Mutating a nanobody against a DUF3081 protein

Our target is a DUF3081 domain-containing protein from Thalassotalea, or possibly one domain of it. The site is a set of strands with their adjoining loops, offering a mix of aromatic and charged side chains.

Here is the target: MKLNKHLLVFNHIISHGEHKDGKYWLENLSAWHDLDGYTCFLGYKDLVMTIYFHNRFNFDYQDKQTLEKFHRIIERYELDAHE

And here is the starting nanobody: QVQLQESGGGLVQAGGSLRLSCAASGRTLSTFSMGWFRQAPGTEREFVAAIKGSNDYTYYADSVKGRFTISIDKAKNTVYLQMNSLKPEDTAVYYCAAMDTSPNVPAETYWGQGTQVTVSS

Predicted starting complex, target first:
Amino acid sequence: MKLNKHLLVFNHIISHGEHKDGKYWLENLSAWHDLDGYTCFLGYKDLVMTIYFHNRFNFDYQDKQTLEKFHRIIERYELDAHE
Amino acid sequence: QVQLQESGGGLVQAGGSLRLSCAASGRTLSTFSMGWFRQAPGTEREFVAAIKGSNDYTYYADSVKGRFTISIDKAKNTVYLQMNSLKPEDTAVYYCAAMDTSPNVPAETYWGQGTQVTVSS
């Protein structure tokens, strides 16, 4: 899986989202950092995607439907090209 | 709430080893990132190592890779930092840190009180 779109969406949420409770929120997505200050999290409902250096990642979720919806949300996410 | 209690610090000679422990109470660690930070006098607190309770994934600061190992014992609700080949530059107060990474809770970092590690030449 290529992570380019995920990182673009992450940066978009950090830039345009509401900062609340240690996270940035935009629409149905959240974004924040792990303890090290540079590992990235994307949240969607009870799903958390963790993005490490060198295109490594992990998903934590309970329902496979949630993961499938998350993939579609990221794939279809409209980004501001002027960012 | 989660409470963190560090132990295992002390005085050790260069080249020696120490094992730090961080006992967590109040919550189980399965959704937490757990980590160690350190702070030497006159410096900012710096990241040392972290482990994810959900899948035991670990990551380390470059300065400690190959010498330090973080691990977790979920049955004892305890995180360890095995520190080998210690150098005087490792002298610092070591802090245990925890953050619940669940999507529906605040991203707050909980800290222990710290344990002193002193590495003599």

Both chains are numbered sequentially, without an antibody numbering scheme. At the outset, the binder's CDR2 lies against target Asp34, Tyr52 and Asp60, while its CDR3 reaches the stretch from Asp21 to Lys23. Every structure and outcome here is a computed prediction, untested at the bench. Each mutation is in the binder, and each mutant is compared with the baseline, the best design so far.

1. We begin with Gly35→Leu in CDR1 and Tyr57→Trp in CDR2. The glycine only grazes target Leu35, and the tyrosine rests on target Tyr52. Predicted affinity falls sharply, and the mutant cannot be placed reliably on the target. Leucine may overcrowd the glycine's space, but the pair does not separate the two effects.

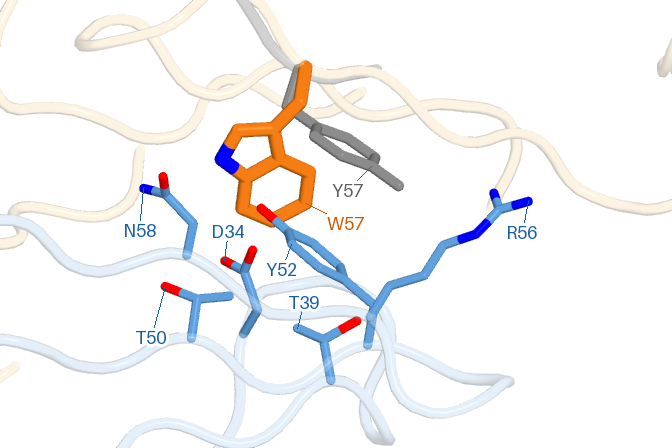
Tyr57→Trp overlaid on the earlier pose near target Tyr52 and Arg56, with the old side chain gray, the new one orange and target residues blue. In every panel, a dashed line is a polar contact in that particular model; a bond that most other predictions lack is treated as absent in the text.

2. Asn55→Asp changes a CDR2 residue that just brushes target Asn58. Predicted affinity rises, making this the baseline. The aspartate hydrogen-bonds to target Tyr52 and packs against Asn58. Binder Lys52 also gains a salt bridge to target Asp60, and binder Tyr57 meets target Arg56, so the short carboxylate may help organize the whole loop.

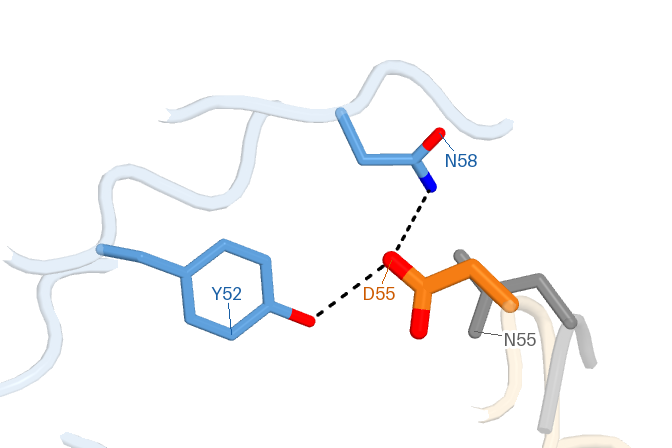
Asn55→Asp beside target Tyr52 and Asn58.

3. Met99→Arg replaces a CDR3 side chain lying against target Asp34, Leu35 and Phe41. Predicted affinity holds steady, and we keep the methionine. Arginine retains Leu35 and bonds to the backbone of target His33, which perhaps just offsets the packing it gives up.

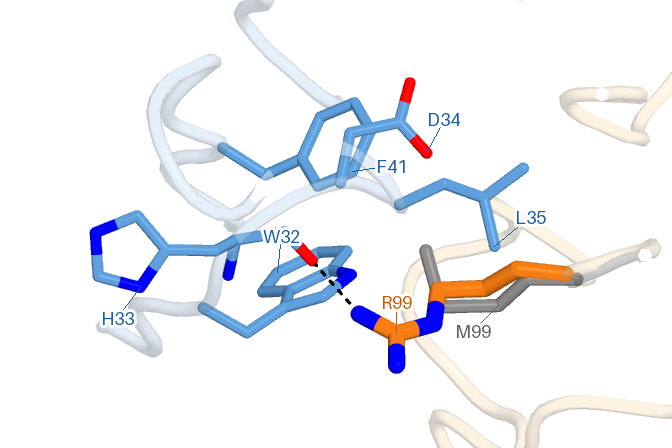
Met99→Arg with target His33, Asp34, Leu35 and Phe41.

4. Next come Asp55→Met and, in CDR3, Thr101→Asn. The aspartate engages target Tyr52 and Asn58; the threonine touches target Phe41. Predicted affinity falls. Both replacements keep those neighbors, but the hydrogen bond to Tyr52 goes, and binder Lys52 leaves target Thr50 and Asp60 for Asp34 and Asp36. Its new salt bridges apparently do not compensate.

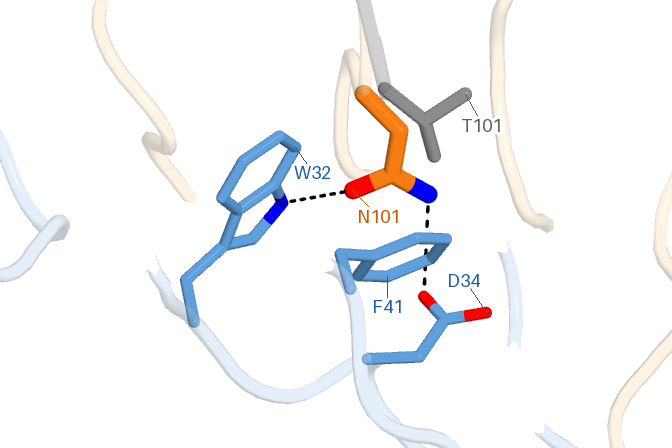
Thr101→Asn with target Trp32, Asp34 and Phe41.

5. Now we pair Tyr59→Arg in CDR2 with Met99→Lys. The tyrosine hydrogen-bonds to target Asp34 and touches Asp36 and Tyr52, while the methionine covers target Asp34, Leu35 and Phe41. Predicted affinity rises sharply, and both mutations enter the baseline. Arg59 forms salt bridges with both aspartates and a hydrogen bond to target Thr39, a natural match for an acidic loop. Lys99 makes the same contacts arginine made there, so Arg59 is the likelier contributor, though it is not tested alone.

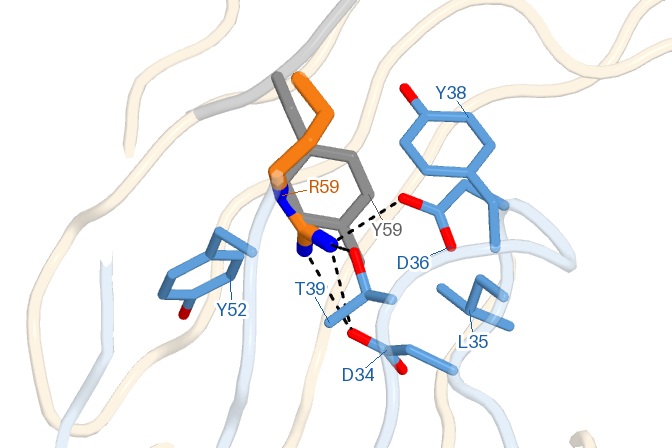
Tyr59→Arg among target Asp34, Asp36, Thr39 and Tyr52.

6. Lys52→Leu alters a CDR2 residue that packs on target Phe41, hydrogen-bonds to Thr50 and pairs with Asp60. Here predicted affinity falls. Leucine scarcely reaches the target, and binder Ser54 and Asp55 lose contacts too. The position seems to need lysine's length and charged tip.

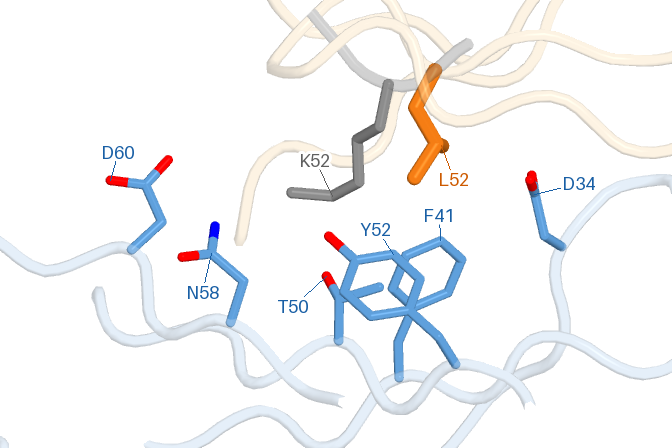
Lys52→Leu facing target Phe41, Thr50 and Asp60.

7. This mutant combines Tyr57→Phe with Ser102→Tyr in CDR3. Tyr57 lies on target Tyr52 and Arg56, and Ser102 bonds through its backbone to target Lys23. The result is a steep fall in predicted affinity. Those contacts all survive, but binder Arg59 loses its salt bridge to target Asp34, and both it and Asp55 stop packing on Tyr52. That may be the cost, although we cannot assign it to either mutation.

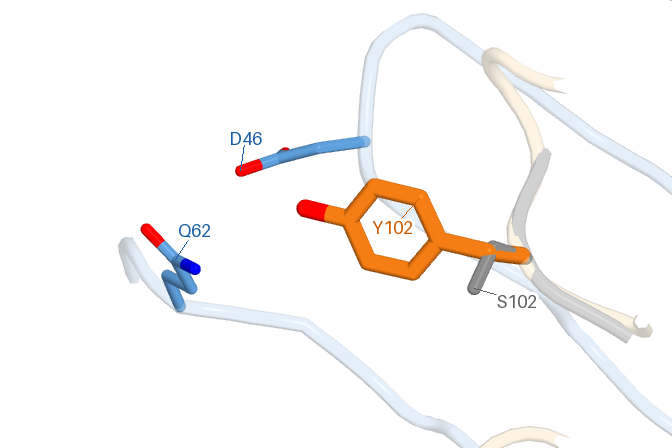
Ser102→Tyr near target Asp46 and Gln62.

8. Ser54→Lys replaces a small CDR2 residue that hydrogen-bonds to target Asp60. Predicted affinity falls a long way. The lysine does form a salt bridge with Asp60, but binder Asp55 no longer packs on target Tyr52 and Asn58. With binder Lys52 already serving Asp60, a second long cation may simply disturb the loop.

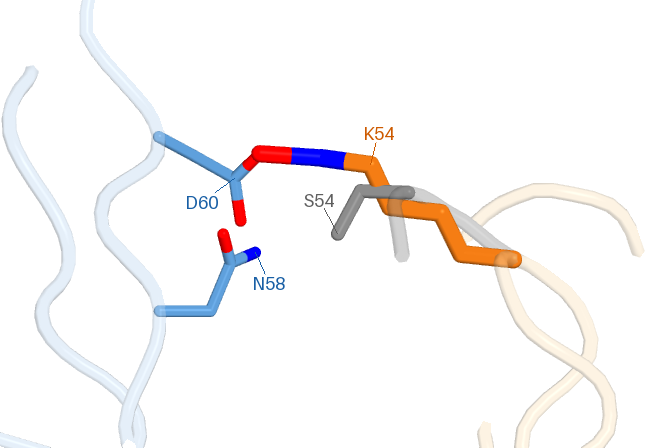
Ser54→Lys with target Asn58 and Asp60.

9. With Ala107→Leu, we change a CDR3 residue that shares a backbone hydrogen bond with target Asp21 and touches Gly22, Lys23 and Trp32. Predicted affinity is essentially unchanged, so alanine stays. Leucine keeps exactly those partners, suggesting room for bulk but little reward for it.

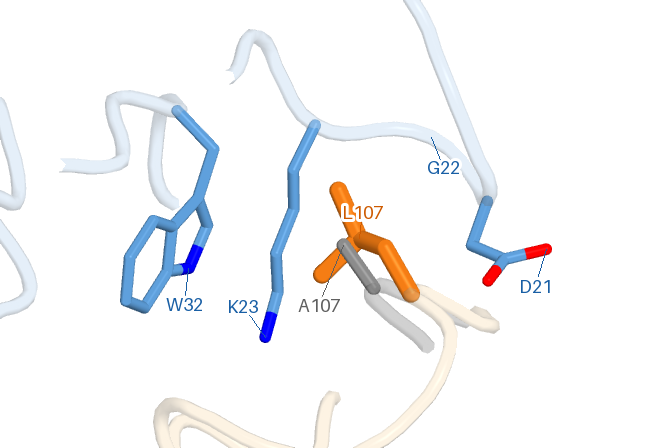
Ala107→Leu with target Asp21, Gly22, Lys23 and Trp32.

10. Lys99→Asp comes with Pro106→Leu, both in CDR3. The lysine contacts target His33 and Leu35, and the proline sits against target Asp21. Predicted affinity falls heavily, and no dependable pose emerges. An aspartate near the target's acidic loop could be repelled, and removing proline could loosen CDR3.

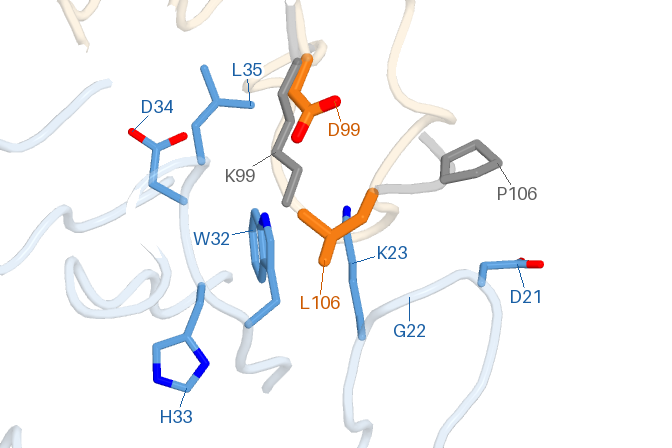
Lys99→Asp and Pro106→Leu overlaid on the earlier pose, with target Asp21, His33, Asp34 and Leu35.

11. Ser33→Thr adds a methyl group to a CDR1 residue that hydrogen-bonds to target Asp34 and touches Leu35. Predicted affinity stays level, and the baseline stands. Threonine preserves the bond and adds a little packing, so the hydroxyl is probably what counts.

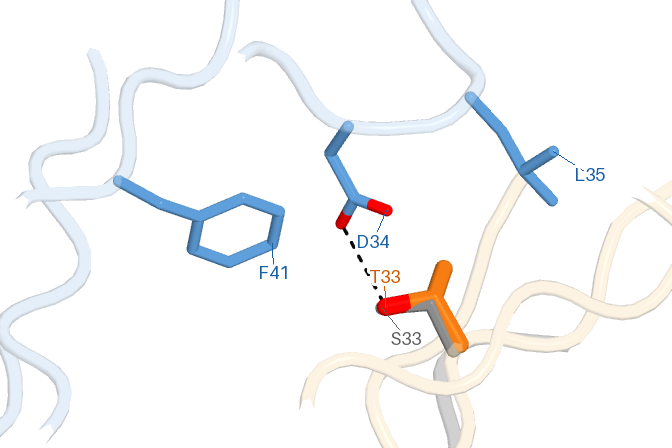
Ser33→Thr with target Asp34, Leu35 and Phe41.

12. Ser33→His and Ser54→Tyr replace the serines bonded to target Asp34 and Asp60, respectively. We see a large fall in predicted affinity. The binder shifts: histidine bonds to the backbone of target Leu35 instead, tyrosine finds no lasting partner, and binder Lys52 leaves target Phe41 and Thr50. One or both rings may be too large for the original fit.

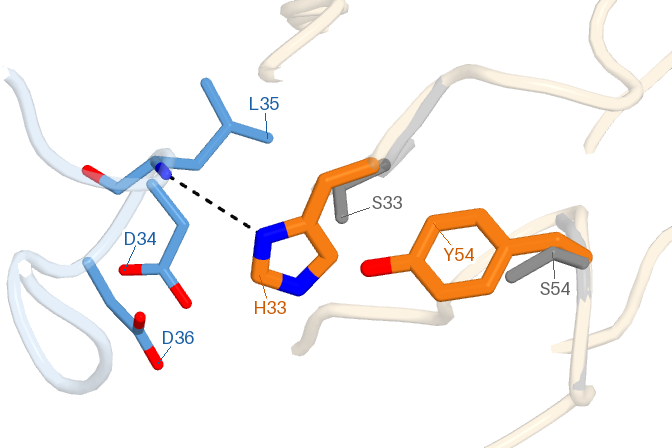
Ser33→His and Ser54→Tyr, with the old binder overlaid on the new pose and target Asp34, Leu35 and Asp36 drawn.

13. Take Ser33→Met together with Asp55→Glu. The serine bonds to target Asp34, and the aspartate to target Tyr52. Predicted affinity falls steeply. Methionine packs but loses the hydrogen bond. Glutamate bonds to both Tyr52 and Asn58, yet binder Ser54 releases target Asp60 and binder Lys52 loses packing. The longer side chains may push CDR2 out of place.

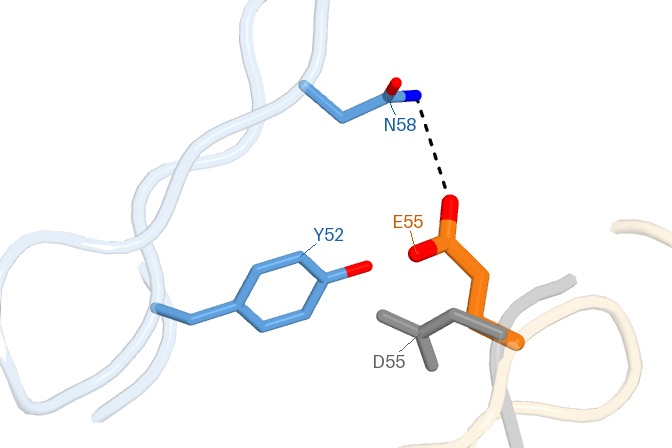
Asp55→Glu by target Tyr52 and Asn58, with the old binder overlaid on the new pose.

14. Lys52→Tyr is paired with Asp55→Asn. The lysine contacts target Phe41, Thr50 and Asp60; the aspartate contacts target Tyr52 and Asn58. Predicted affinity falls far below the baseline. Asparagine keeps the bond to target Tyr52, while the new tyrosine bonds to target Asp34. Neither binder position 52 nor Ser54 now holds Asp60, a plausible reason for the loss.

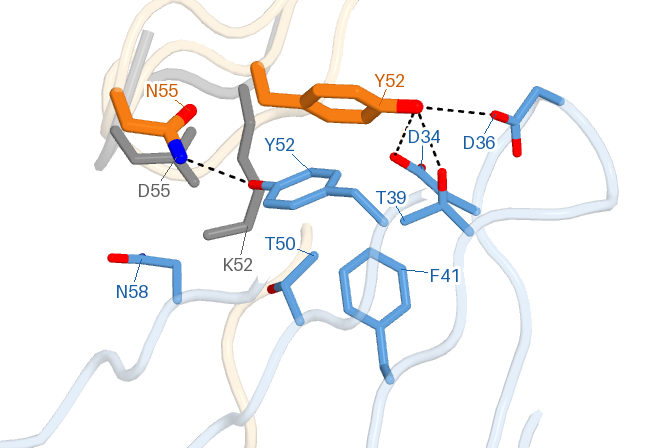
Lys52→Tyr and Asp55→Asn among target Asp34, Phe41, Thr50, Tyr52 and Asn58.

15. Here we have Tyr57→Trp with Pro103→Asn in CDR3. The tyrosine rests on target Tyr52 and Arg56; the proline lies along target Lys45 to Val48, its backbone bonded to Lys23. Predicted affinity rises, and we carry both forward. Tryptophan keeps the same partners. Asparagine retains Lys23, adds hydrogen bonds to target Ser30 and the Lys45 backbone, and packs on Trp32 and Gly43. Those bonds may explain the gain, though neither mutation is isolated. Since tryptophan fits here, Gly35→Leu becomes the likelier culprit in our first mutant.

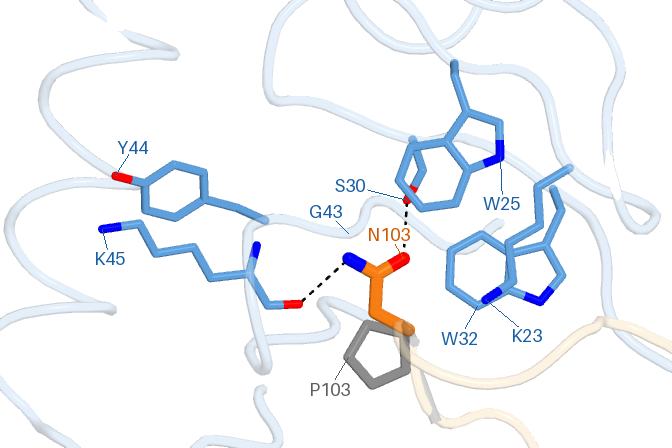
Pro103→Asn with target Lys23, Ser30, Trp32, Gly43 and Lys45.

16. Asp55→Gly and Pro106→Leu change the residues touching target Tyr52 and Asn58 in one loop and target Asp21 in the other. The fall in predicted affinity is large. Neither replacement keeps a stable contact, and binder Lys52 and Ser54 lose some of theirs. Adding glycine and removing proline could each leave a loop too flexible.

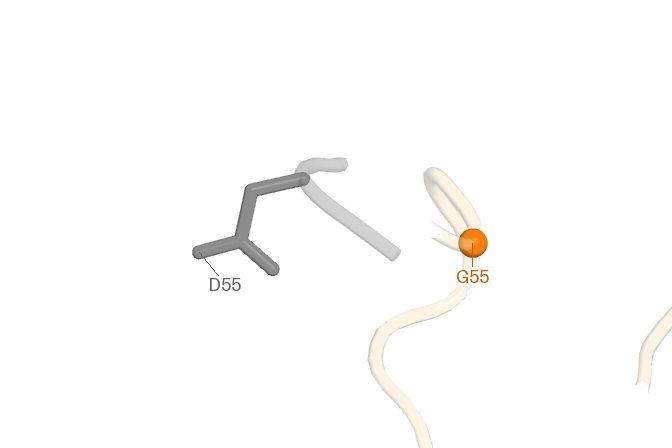
Asp55→Gly, with the old binder overlaid on the new pose and no target residue near enough to draw.

17. Now Asp55→Glu appears alone, lengthening the side chain that engages target Tyr52 and Asn58. Predicted affinity falls sharply. Glutamate has no consistent partner, binder Lys52 loses packing, and binder Ser54 lets go of target Asp60. The charge is identical, so aspartate's advantage presumably depends on its shorter reach.

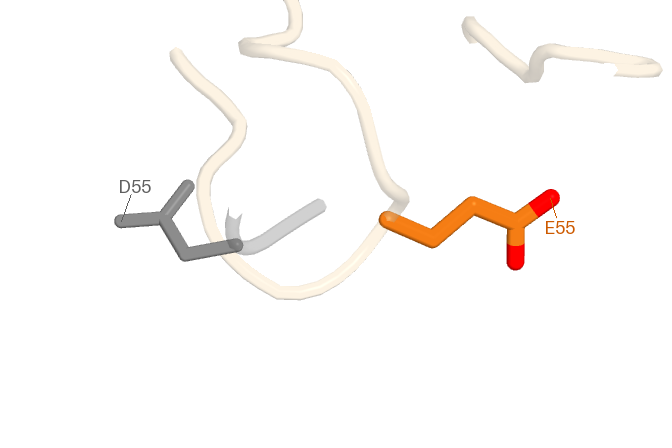
Asp55→Glu, with the old binder overlaid on the new pose and no target residue within drawing range.

18. Consider Lys99→Gly with Asn103→Asp. The lysine touches target His33 and Leu35, and the asparagine bonds to target Lys23, Ser30 and Lys45. Predicted affinity falls greatly, leaving no trustworthy pose. Glycine removes the side chain, and aspartate lacks the amide's hydrogen-bond donor; either could be responsible.

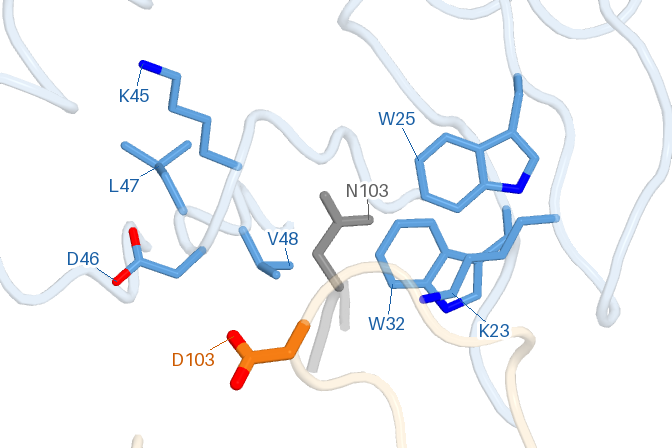
Asn103→Asp overlaid on the earlier pose, with target Lys23, Trp32 and Lys45.

19. Lys52→Tyr, on its own, replaces the binder's link to target Phe41, Thr50 and Asp60. Predicted affinity falls by a wide margin. The ring instead meets target Asp34, Thr39 and Tyr52, and binder Ser54 loses Asp60. As with leucine, an uncharged residue seems unable to anchor CDR2 here.

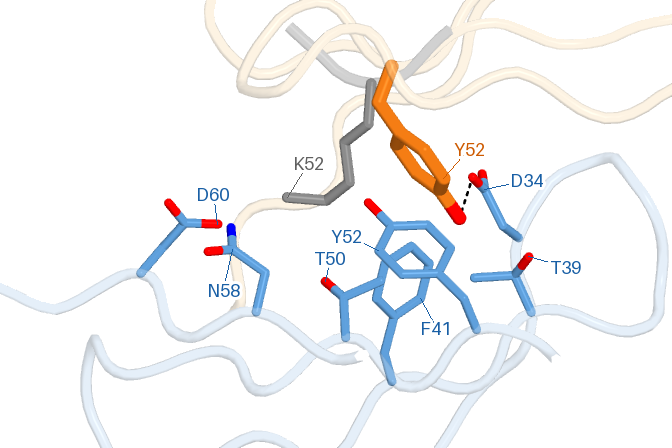
Lys52→Tyr among target Asp34, Thr39, Phe41, Thr50, Tyr52 and Asp60.

The best design overall is mutant 15, carrying Asn55→Asp, Tyr57→Trp, Tyr59→Arg, Met99→Lys and Pro103→Asn. Its predicted affinity is far above the start, and its interface is modelled with confidence.

Its sequence is: QVQLQESGGGLVQAGGSLRLSCAASGRTLSTFSMGWFRQAPGTEREFVAAIKGSDDWTRYADSVKGRFTISIDKAKNTVYLQMNSLKPEDTAVYYCAAKDTSNNVPAETYWGQGTQVTVSS

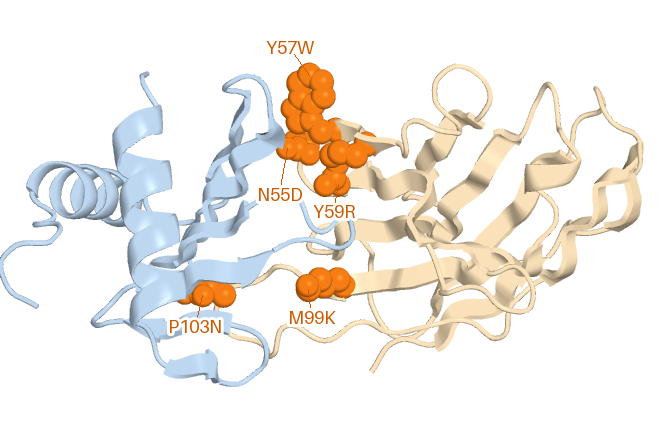
The final complex, with the target pale blue, the binder pale orange and the side chains that differ from the start as orange spheres.

So what does this target want? The predictions favor a closely fitted polar CDR2: lysine at 52 reaching target Thr50 and Asp60, a small serine at 54 sharing Asp60, and aspartate at 55 bonding to target Tyr52. They also favor an aromatic at 57 over target Tyr52 and Arg56, and arginine at 59 between target Asp34 and Asp36.

Elsewhere in the binder, they favor a small hydroxyl at 33 for target Asp34, a long side chain at 99 against target Leu35, and asparagine at 103 for target Ser30 and the Lys45 backbone. Binder Phe37, Ala97 and Thr109 help enclose Leu35, while the CDR3 backbone holds target Asp21 and Lys23.

The clearest things to avoid are leucine or tyrosine at 52, lysine at 54 and glutamate at 55. Bulk at 33, 35 or 102, acids at 99 or 103, and loss of Pro106 are suspect only from paired mutations. Throughout, the predictions favor new contacts that leave the neighboring ones intact.